# Mutations in a minibinder against TsaE

The target was the tRNA threonylcarbamoyladenosine biosynthesis protein TsaE, from Bacteroidota.

Target sequence: MDSILLKGLNDIDKAASKILSSIGENRIICFYGEMGAGKTTLIREICKKLGVTDVVTSPTFALVNEYTDENGTPVYHFDFYRIKQIDEVFDFGYEEYFYNPNAICLIEWPELVEPILPSEGVVDIYLKVNQDSSRVIEIVNKTEQ

Starting binder sequence: GLYERLAALREEHREVMDKIMAVFFNRDKMSEAEYQRRRNELIEHLKRVQAETEEVAALIAAQ

Co-folded model of the target and the binder:
Amino acid sequence: MDSILLKGLNDIDKAASKILSSIGENRIICFYGEMGAGKTTLIREICKKLGVTDVVTSPTFALVNEYTDENGTPVYHFDFYRIKQIDEVFDFGYEEYFYNPNAICLIEWPELVEPILPSEGVVDIYLKVNQDSSRVIEIVNKTEQ
Amino acid sequence: GLYERLAALREEHREVMDKIMAVFFNRDKMSEAEYQRRRNELIEHLKRVQAETEEVAALIAAQ
Repeated sequence: MDSILLKGLNDIDKAASKILSSIGENRIICFYGEMGAGKTTLIREICKKLGVTDVVTSPTFALVNEYTDENGTPVYHFDFYRIKQIDEVFDFGYEEYFYNPNAICLIEWPELVEPILPSEGVVDIYLKVNQDSSRVIEIVNKTEQ
Repeated sequence: GLYERLAALREEHREVMDKIMAVFFNRDKMSEAEYQRRRNELIEHLKRVQAETEEVAALIAAQ
């Protein structure tokens, strides 16, 4: 488990770099944290470092936005905030995304789809907001089960 | 006991997810109708396992 203290969102560049250096061969990255903790901002910076040139925003009506990094690797950004039932994920056909061995999945609100998350090959990112508005980012690799 | 049942349910969950993955990777070896049939059966199985897991977890929490 690695831990990073951010005094403000200006330090997000360093956090994004650390996350990318820590994921190894894992392709599914789950972001946990309260609304406003900086998950989408961190994901945007990660995508920028991967060479995604599109404007990265949280999906609003679709569950996923699809991008391509500088090497042609698919980058999928999920936001499950509005999901009400797990059936929506099955109807969506999540397998095409989660089981793509060449893609990177960046997932907001993964706890809302916990039953379909893989048991290995996943990195969990916890964003906690302190009372002084600093953030602690914890990086946990679940391949050690 | 309840903890043994929970462990069994977690194993069953893992097995169902492995089957969903296997059916997905073998989808080109079957018709679309057969793929959807097998997938739907596994999804319903997963929902049952999830419901039972929640029930057992609630009983453990009530101890």

All structures and binding changes described here were predicted by computation, and none was measured.

## Candidate 1: Lys47Asn

Lys47, on the binder's second helix, formed a salt bridge with target Asp87. With Lys47Asn, the binder was predicted to bind worse. It could not be placed reliably on the target, so the missing charge pair was only a possible cause.

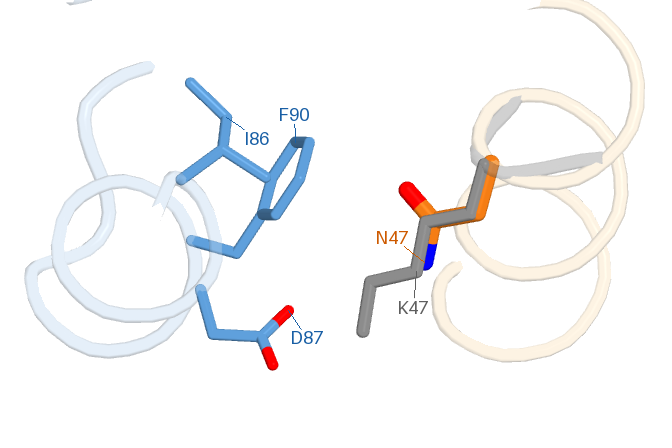
Lys47Asn overlaid on the earlier pose near target Ile86, Asp87 and Phe90, with the old side chain gray, the new one orange and target residues blue. Throughout, dashed lines are the polar contacts of just the one model drawn; some don't hold up in repeat predictions, and the text doesn't count them.

## Candidate 2: His13Asn

His13, on the binder's first helix, touched target Pro115 and hydrogen-bonded to its backbone. His13Asn gave a predicted gain and became the parent sequence. Asparagine kept both interactions, and binder Ile20 gained contact with target Phe90. The smaller amide may have supplied the same bond while letting the helix settle more favorably.

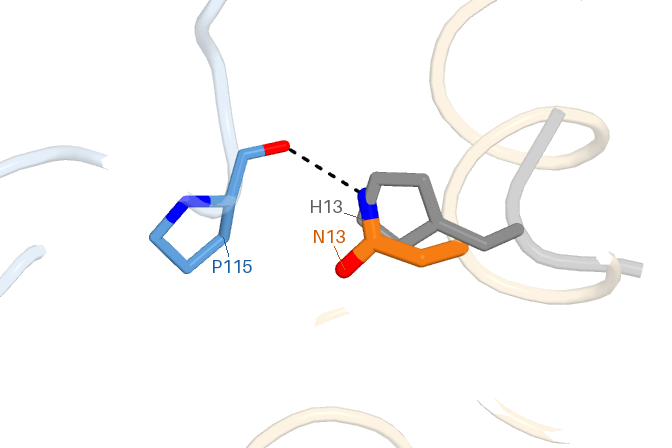
His13Asn beside target Pro115.

## Candidate 3: Met21Val

Met21Val shortened a first-helix side chain that rested against target Tyr99. Predicted binding was about unchanged, and the mutation was not kept. Valine still reached the tyrosine, suggesting that this contact did not need methionine's length.

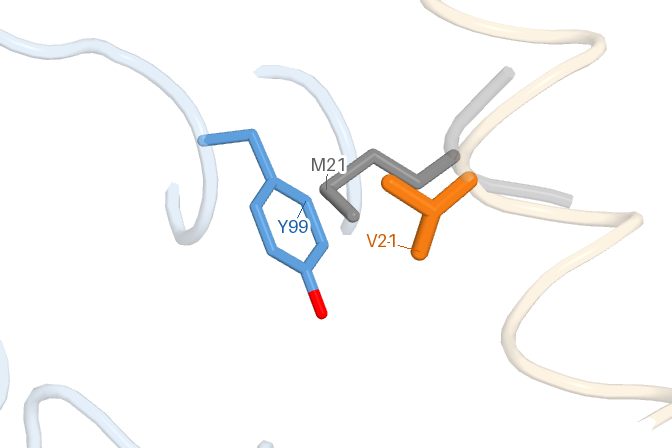
Met21Val beside target Tyr99.

## Candidate 4: Phe24Leu + Ile43Met

Binder Phe24 lay against target Glu95, Glu96 and Tyr99, while binder Ile43 met target Phe90. Changing them to leucine and methionine produced a large predicted loss, with no dependable binding geometry. Losing either the broad aromatic face or the branched side chain could have loosened the fit, but their effects could not be separated.

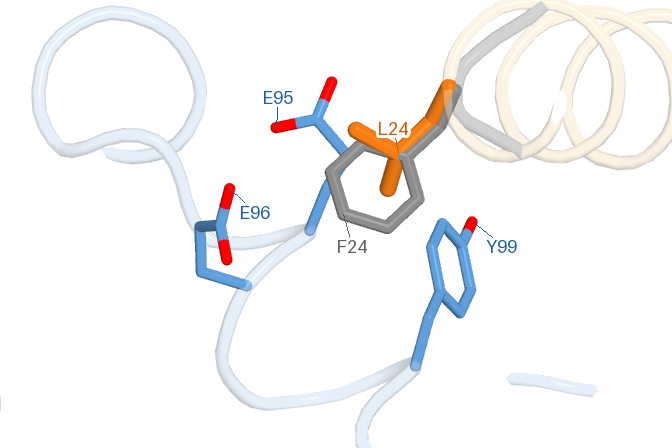
Phe24Leu overlaid on the earlier pose near target Glu95, Glu96 and Tyr99.

## Candidate 5: Lys47Asn

Lys47Asn again removed the lysine paired with target Asp87, now in a binder carrying Asn13. The predicted effect was strongly negative. The binder's placement was uncertain, leaving no contacts to explain why the penalty was larger here.

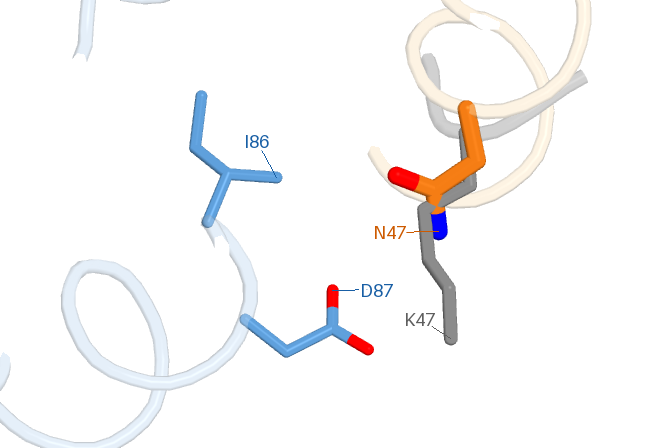
Lys47Asn near target Ile86 and Asp87.

## Candidate 6: Gln50Ile

Gln50Ile replaced a polar second-helix residue that touched target Pro115. This candidate was predicted to bind better, and the mutation joined His13Asn in the parent sequence. Isoleucine kept the contact and probably suited proline's nonpolar ring better than an amide did. Elsewhere, binder Met17 reached target Tyr94, and target Phe90 gained contact with binder Lys47 while losing binder Ile20.

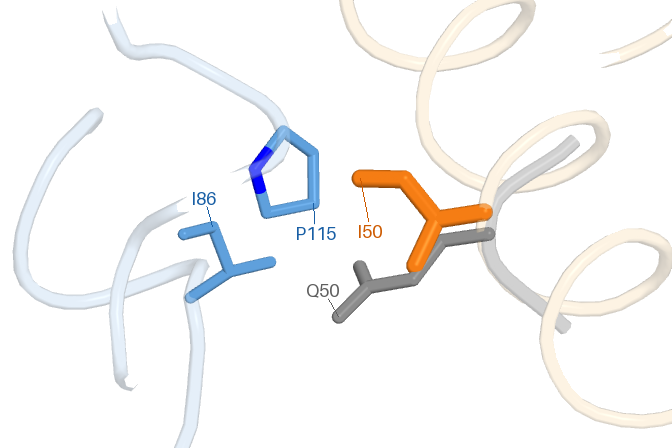
Gln50Ile beside target Ile86 and Pro115.

## Candidate 7: Tyr35Arg + Lys47His

On the binder's second helix, Tyr35 only grazed target Glu95, whereas Lys47 lay against target Phe90 and Asp87, forming a salt bridge with the latter. Arginine at 35 with histidine at 47 brought a large predicted loss. No reliable complex emerged. Histidine, short and mostly uncharged, may have replaced lysine poorly, although the arginine could also have been responsible.

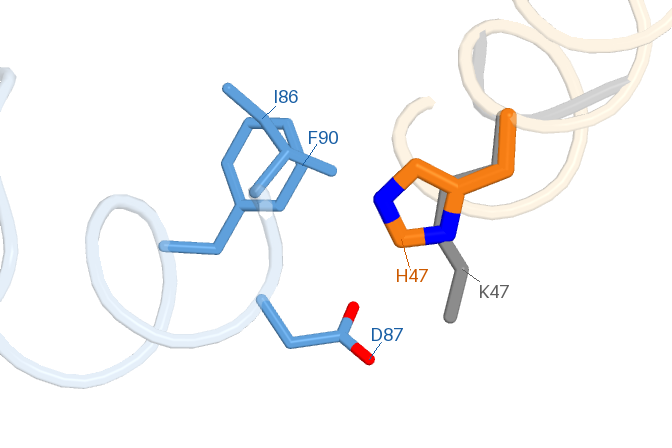
Lys47His overlaid on the earlier pose near target Ile86, Asp87 and Phe90.

## Candidate 8: Lys47Asn

With Ile50 present, Lys47Asn replaced a lysine touching both Asp87 and Phe90 of the target. The predicted effect was roughly neutral, so the parent sequence stayed. Asn47 hydrogen-bonded to Asp87. Binder Ile20 and Arg39 gained packing against Phe90, while Ile20 left target Glu95 and binder Met17 left target Tyr94. The new contacts may have offset the lost ones in this background.

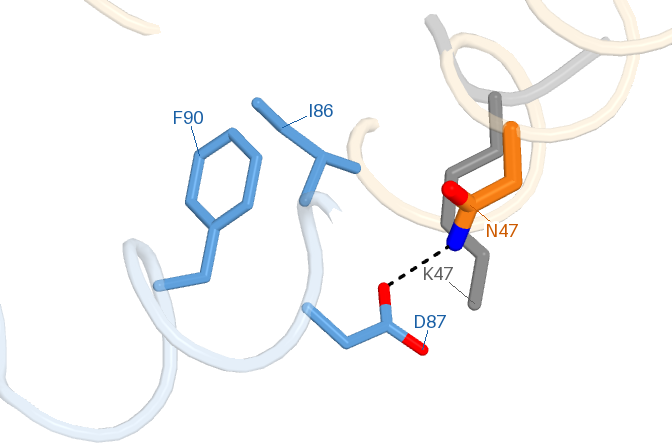
Lys47Asn with target Ile86, Asp87 and Phe90.

## Candidate 9: Arg14Tyr + Met21Tyr

Tyrosines replaced two first-helix residues: Arg14, which touched target Ser119, and Met21, which touched target Tyr99. The pair was predicted to bind worse. Both tyrosines kept those partners, but binder Met17 lost target Tyr94 and binder Phe25 lost Tyr99. One or both rings may have nudged neighboring side chains off the target.

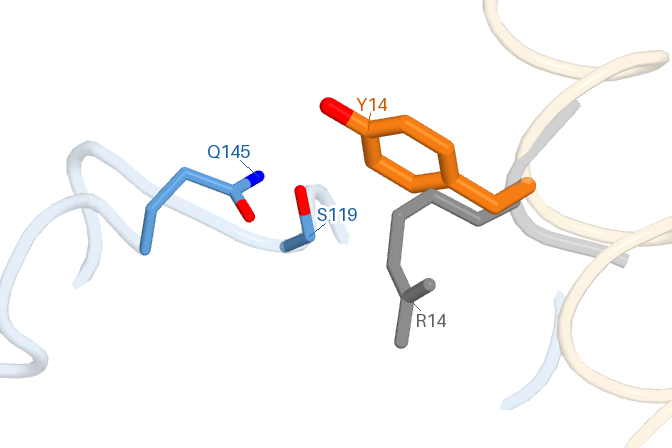
Arg14Tyr near target Ser119 and Gln145.

## Candidate 10: Arg39Tyr

Arg39, on the binder's second helix, hydrogen-bonded to the backbone of target Phe90 and lay along target Glu95 in a salt bridge. Arg39Tyr caused a large predicted loss and left the binding mode unresolved. Tyrosine probably could not reproduce arginine's combination of reach, positive charge and hydrogen-bond donors.

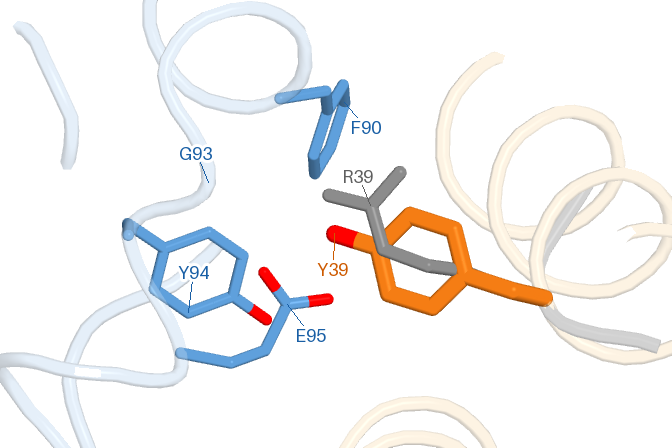
Arg39Tyr overlaid on the earlier pose near target Phe90, Gly93, Tyr94 and Glu95.

## Candidate 11: Met17His + Phe24His

Histidines replaced binder Met17, which contacted target Tyr94 and Ile116, and binder Phe24, which contacted target Glu95, Glu96 and Tyr99. The predicted effect was strongly negative.

His17 touched Ile116 and hydrogen-bonded to the backbone of target Pro115, while His24 kept phenylalanine's partners. Target Glu95 gained a hydrogen bond from binder Tyr35 but lost binder Ile20. These contacts did not explain the loss; partly burying polar rings may have been costly at either position.

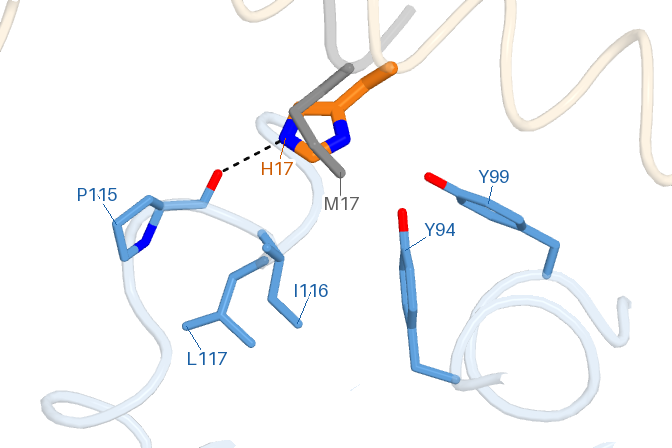
Met17His among target Tyr94, Tyr99, Pro115, Ile116 and Leu117.

## Candidate 12: Met17Lys

Met17Lys put a charge where the binder's methionine met target Tyr94 and Ile116. Predicted binding hardly moved, and methionine was retained. Lysine no longer touched Tyr94, but kept Ile116 and hydrogen-bonded to the backbone of target Pro115 and Leu117. Its flexible chain plausibly stood in for methionine while its charged tip found polar partners.

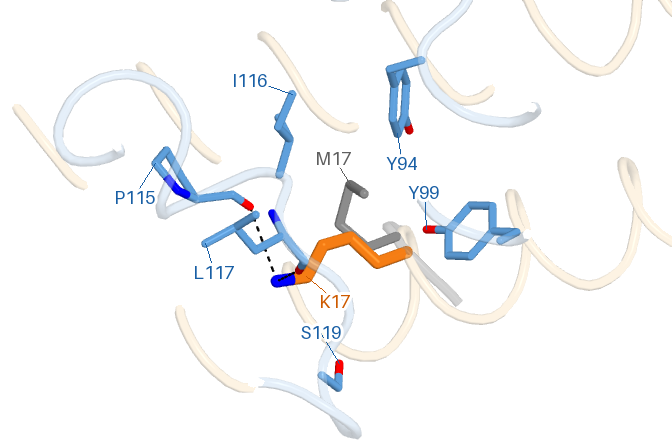
Met17Lys among target Tyr94, Pro115, Ile116 and Leu117.

## Candidate 13: Ile43Trp

Ile43Trp enlarged a second-helix side chain that sat against target Phe90. This candidate was predicted to bind far worse. There was no trustworthy arrangement to inspect, but tryptophan was probably too bulky for the space beside the target's ring.

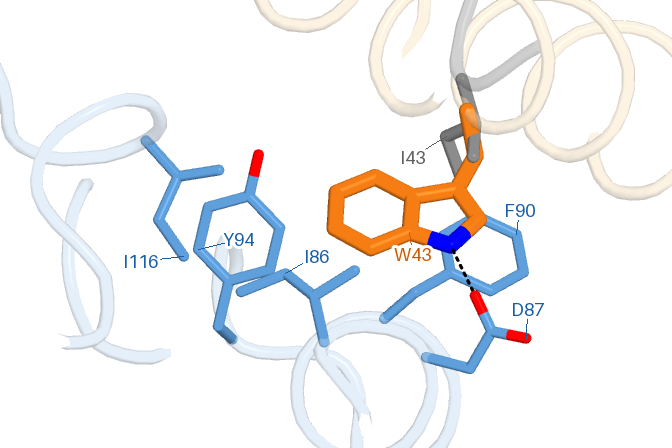
Ile43Trp near target Ile86, Asp87, Phe90, Tyr94 and Ile116.

## Candidate 14: Leu46Glu

Binder Leu46, one helical turn along from position 43, also leaned on target Phe90. A large predicted loss followed from Leu46Glu. Glutamate still touched the ring, so the likely problem was chemical: a carboxylate gave up water for a nonpolar surface that offered little in return.

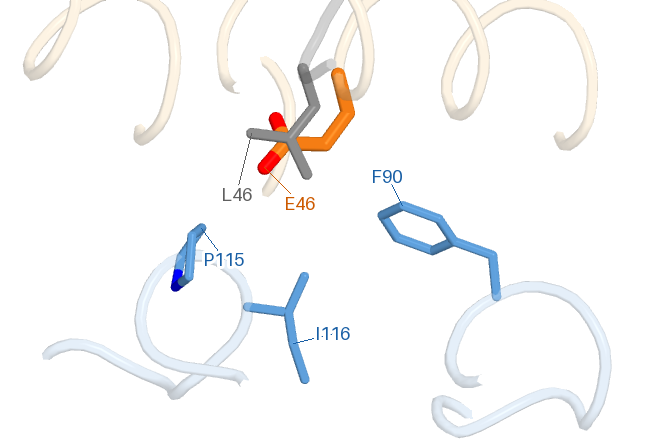
Leu46Glu near target Phe90, Pro115 and Ile116.

## Candidate 15: Met21Val + Lys47Asn

This candidate combined valine at binder Met21, which touched target Tyr99, with asparagine at binder Lys47, which touched target Phe90 and paired with target Asp87. The predicted effect was positive, and both mutations entered the parent sequence.

Val21 kept Tyr99, and Asn47 hydrogen-bonded to Asp87. Binder Ile20 and Arg39 gained packing against Phe90, while Ile20 lost target Glu95 and binder Met17 lost target Tyr94. The same shifts had accompanied Lys47Asn alone in candidate 8, so they did not explain the gain. Met21Val had also been neutral on an earlier parent sequence, suggesting that the benefit depended on the combination.

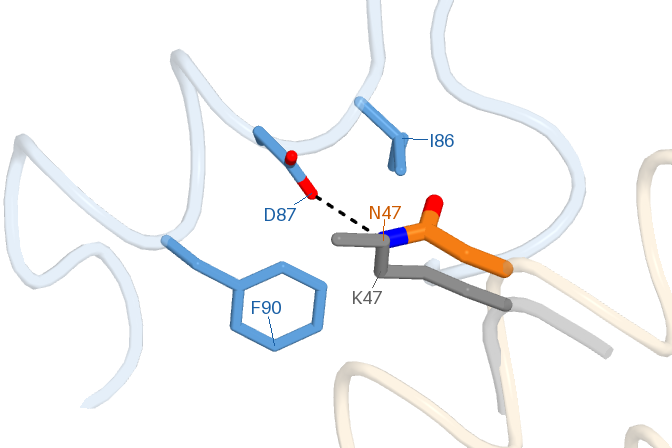
Lys47Asn beside target Ile86, Asp87 and Phe90.

## Candidate 16: Phe24His

Phe24His changed only the binder ring that spanned target Glu95, Glu96 and Tyr99. The result was a large predicted loss, without a well-defined complex. A smaller, more polar ring probably made a poorer partner for the tyrosine and the glutamates' carbon chains.

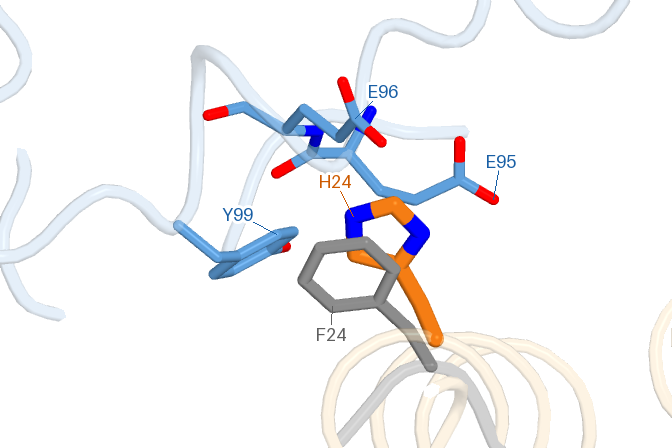
Phe24His overlaid on the earlier pose near target Glu95, Glu96 and Tyr99.

## Candidate 17: Ile43Phe

Ile43Phe introduced an aromatic ring where the binder's isoleucine met target Phe90. The binder was predicted to bind much worse and could not be positioned with confidence. Together with the tryptophan result, this suggested that there was too little room for a ring.

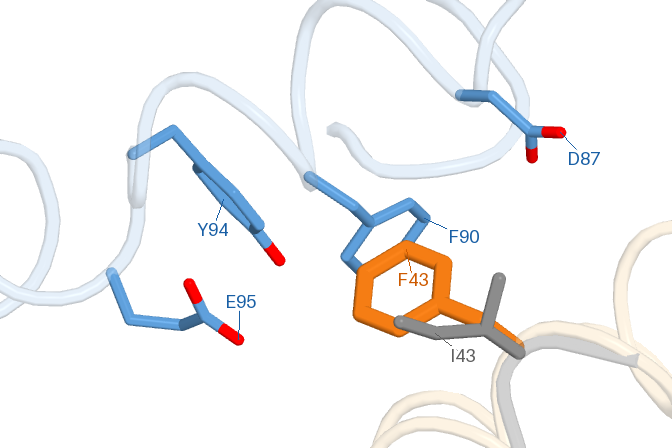
Ile43Phe overlaid on the earlier pose near target Asp87, Phe90, Tyr94 and Glu95.

## Candidate 18: Met17Phe

Binder Met17 rested on target Ile116 in this parent sequence. For Met17Phe, the predicted effect was strongly negative, and the new contacts could not be determined. Since lysine had been tolerated, the position seemed to need a slender, flexible chain more than hydrophobicity alone.

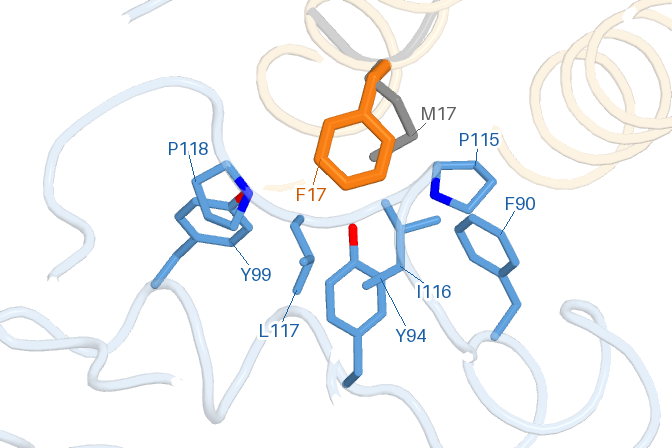
Met17Phe overlaid on the earlier pose near target Phe90, Tyr94, Tyr99 and Pro115 through Pro118.

## Candidate 19: Phe24Arg + Arg39Val

Binder Phe24 covered target Glu95, Glu96 and Tyr99, while binder Arg39 paired with Glu95 and held target Phe90 through packing and a backbone hydrogen bond. Mutating them to arginine and valine gave a large predicted loss, with no credible placement. Moving the positive charge apparently did not compensate for removing the ring and the original salt bridge, though each mutation's share was unknown.

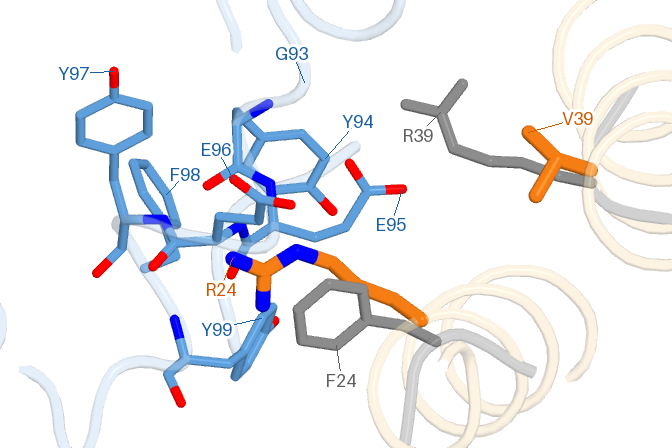
Phe24Arg + Arg39Val overlaid on the earlier pose near target Gly93 through Tyr99.

## The final design: His13Asn + Met21Val + Lys47Asn + Gln50Ile

Candidate 15 was the best overall. It was predicted to bind far better than the starting binder, with a confidently modelled interface.

Final binder sequence: GLYERLAALREENREVMDKIVAVFFNRDKMSEAEYQRRRNELIEHLNRVIAETEEVAALIAAQ

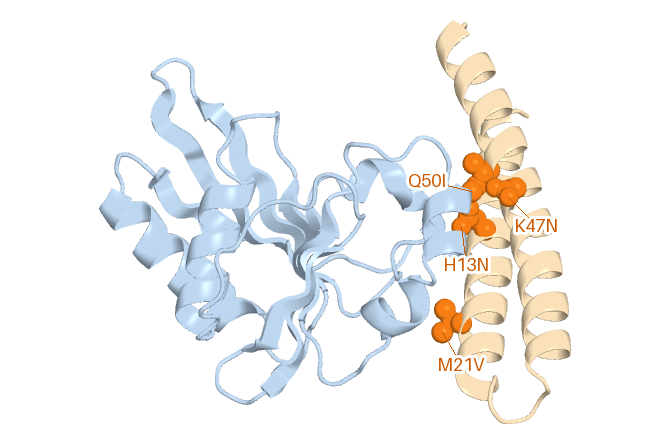
The final complex, with the target pale blue, the binder pale orange and side chains differing from the start as orange spheres.

The predictions favored nonpolar, nonaromatic side chains around target Phe90, supplied by binder Ile20, Ile43 and Leu46, with binder Arg39 linking the Phe90 backbone to target Glu95. Against target Tyr99, they favored phenylalanine at binder position 24, flanked by Val21 and Phe25.

Near target Pro115 and Ile116, the preferred binder residues were a small hydrogen-bonding amide at 13, a flexible chain at 17 and isoleucine at 50, which also reached target Ile86 in the final complex. Asparagine at 47 suited target Asp87 only conditionally: it was a predicted loss before Ile50 arrived, neutral afterward and part of a gain alongside Val21.

The predictions disfavored aromatic bulk at binder positions 17 and 43, a negative charge at 46, histidine at 24 and tyrosine in place of Arg39.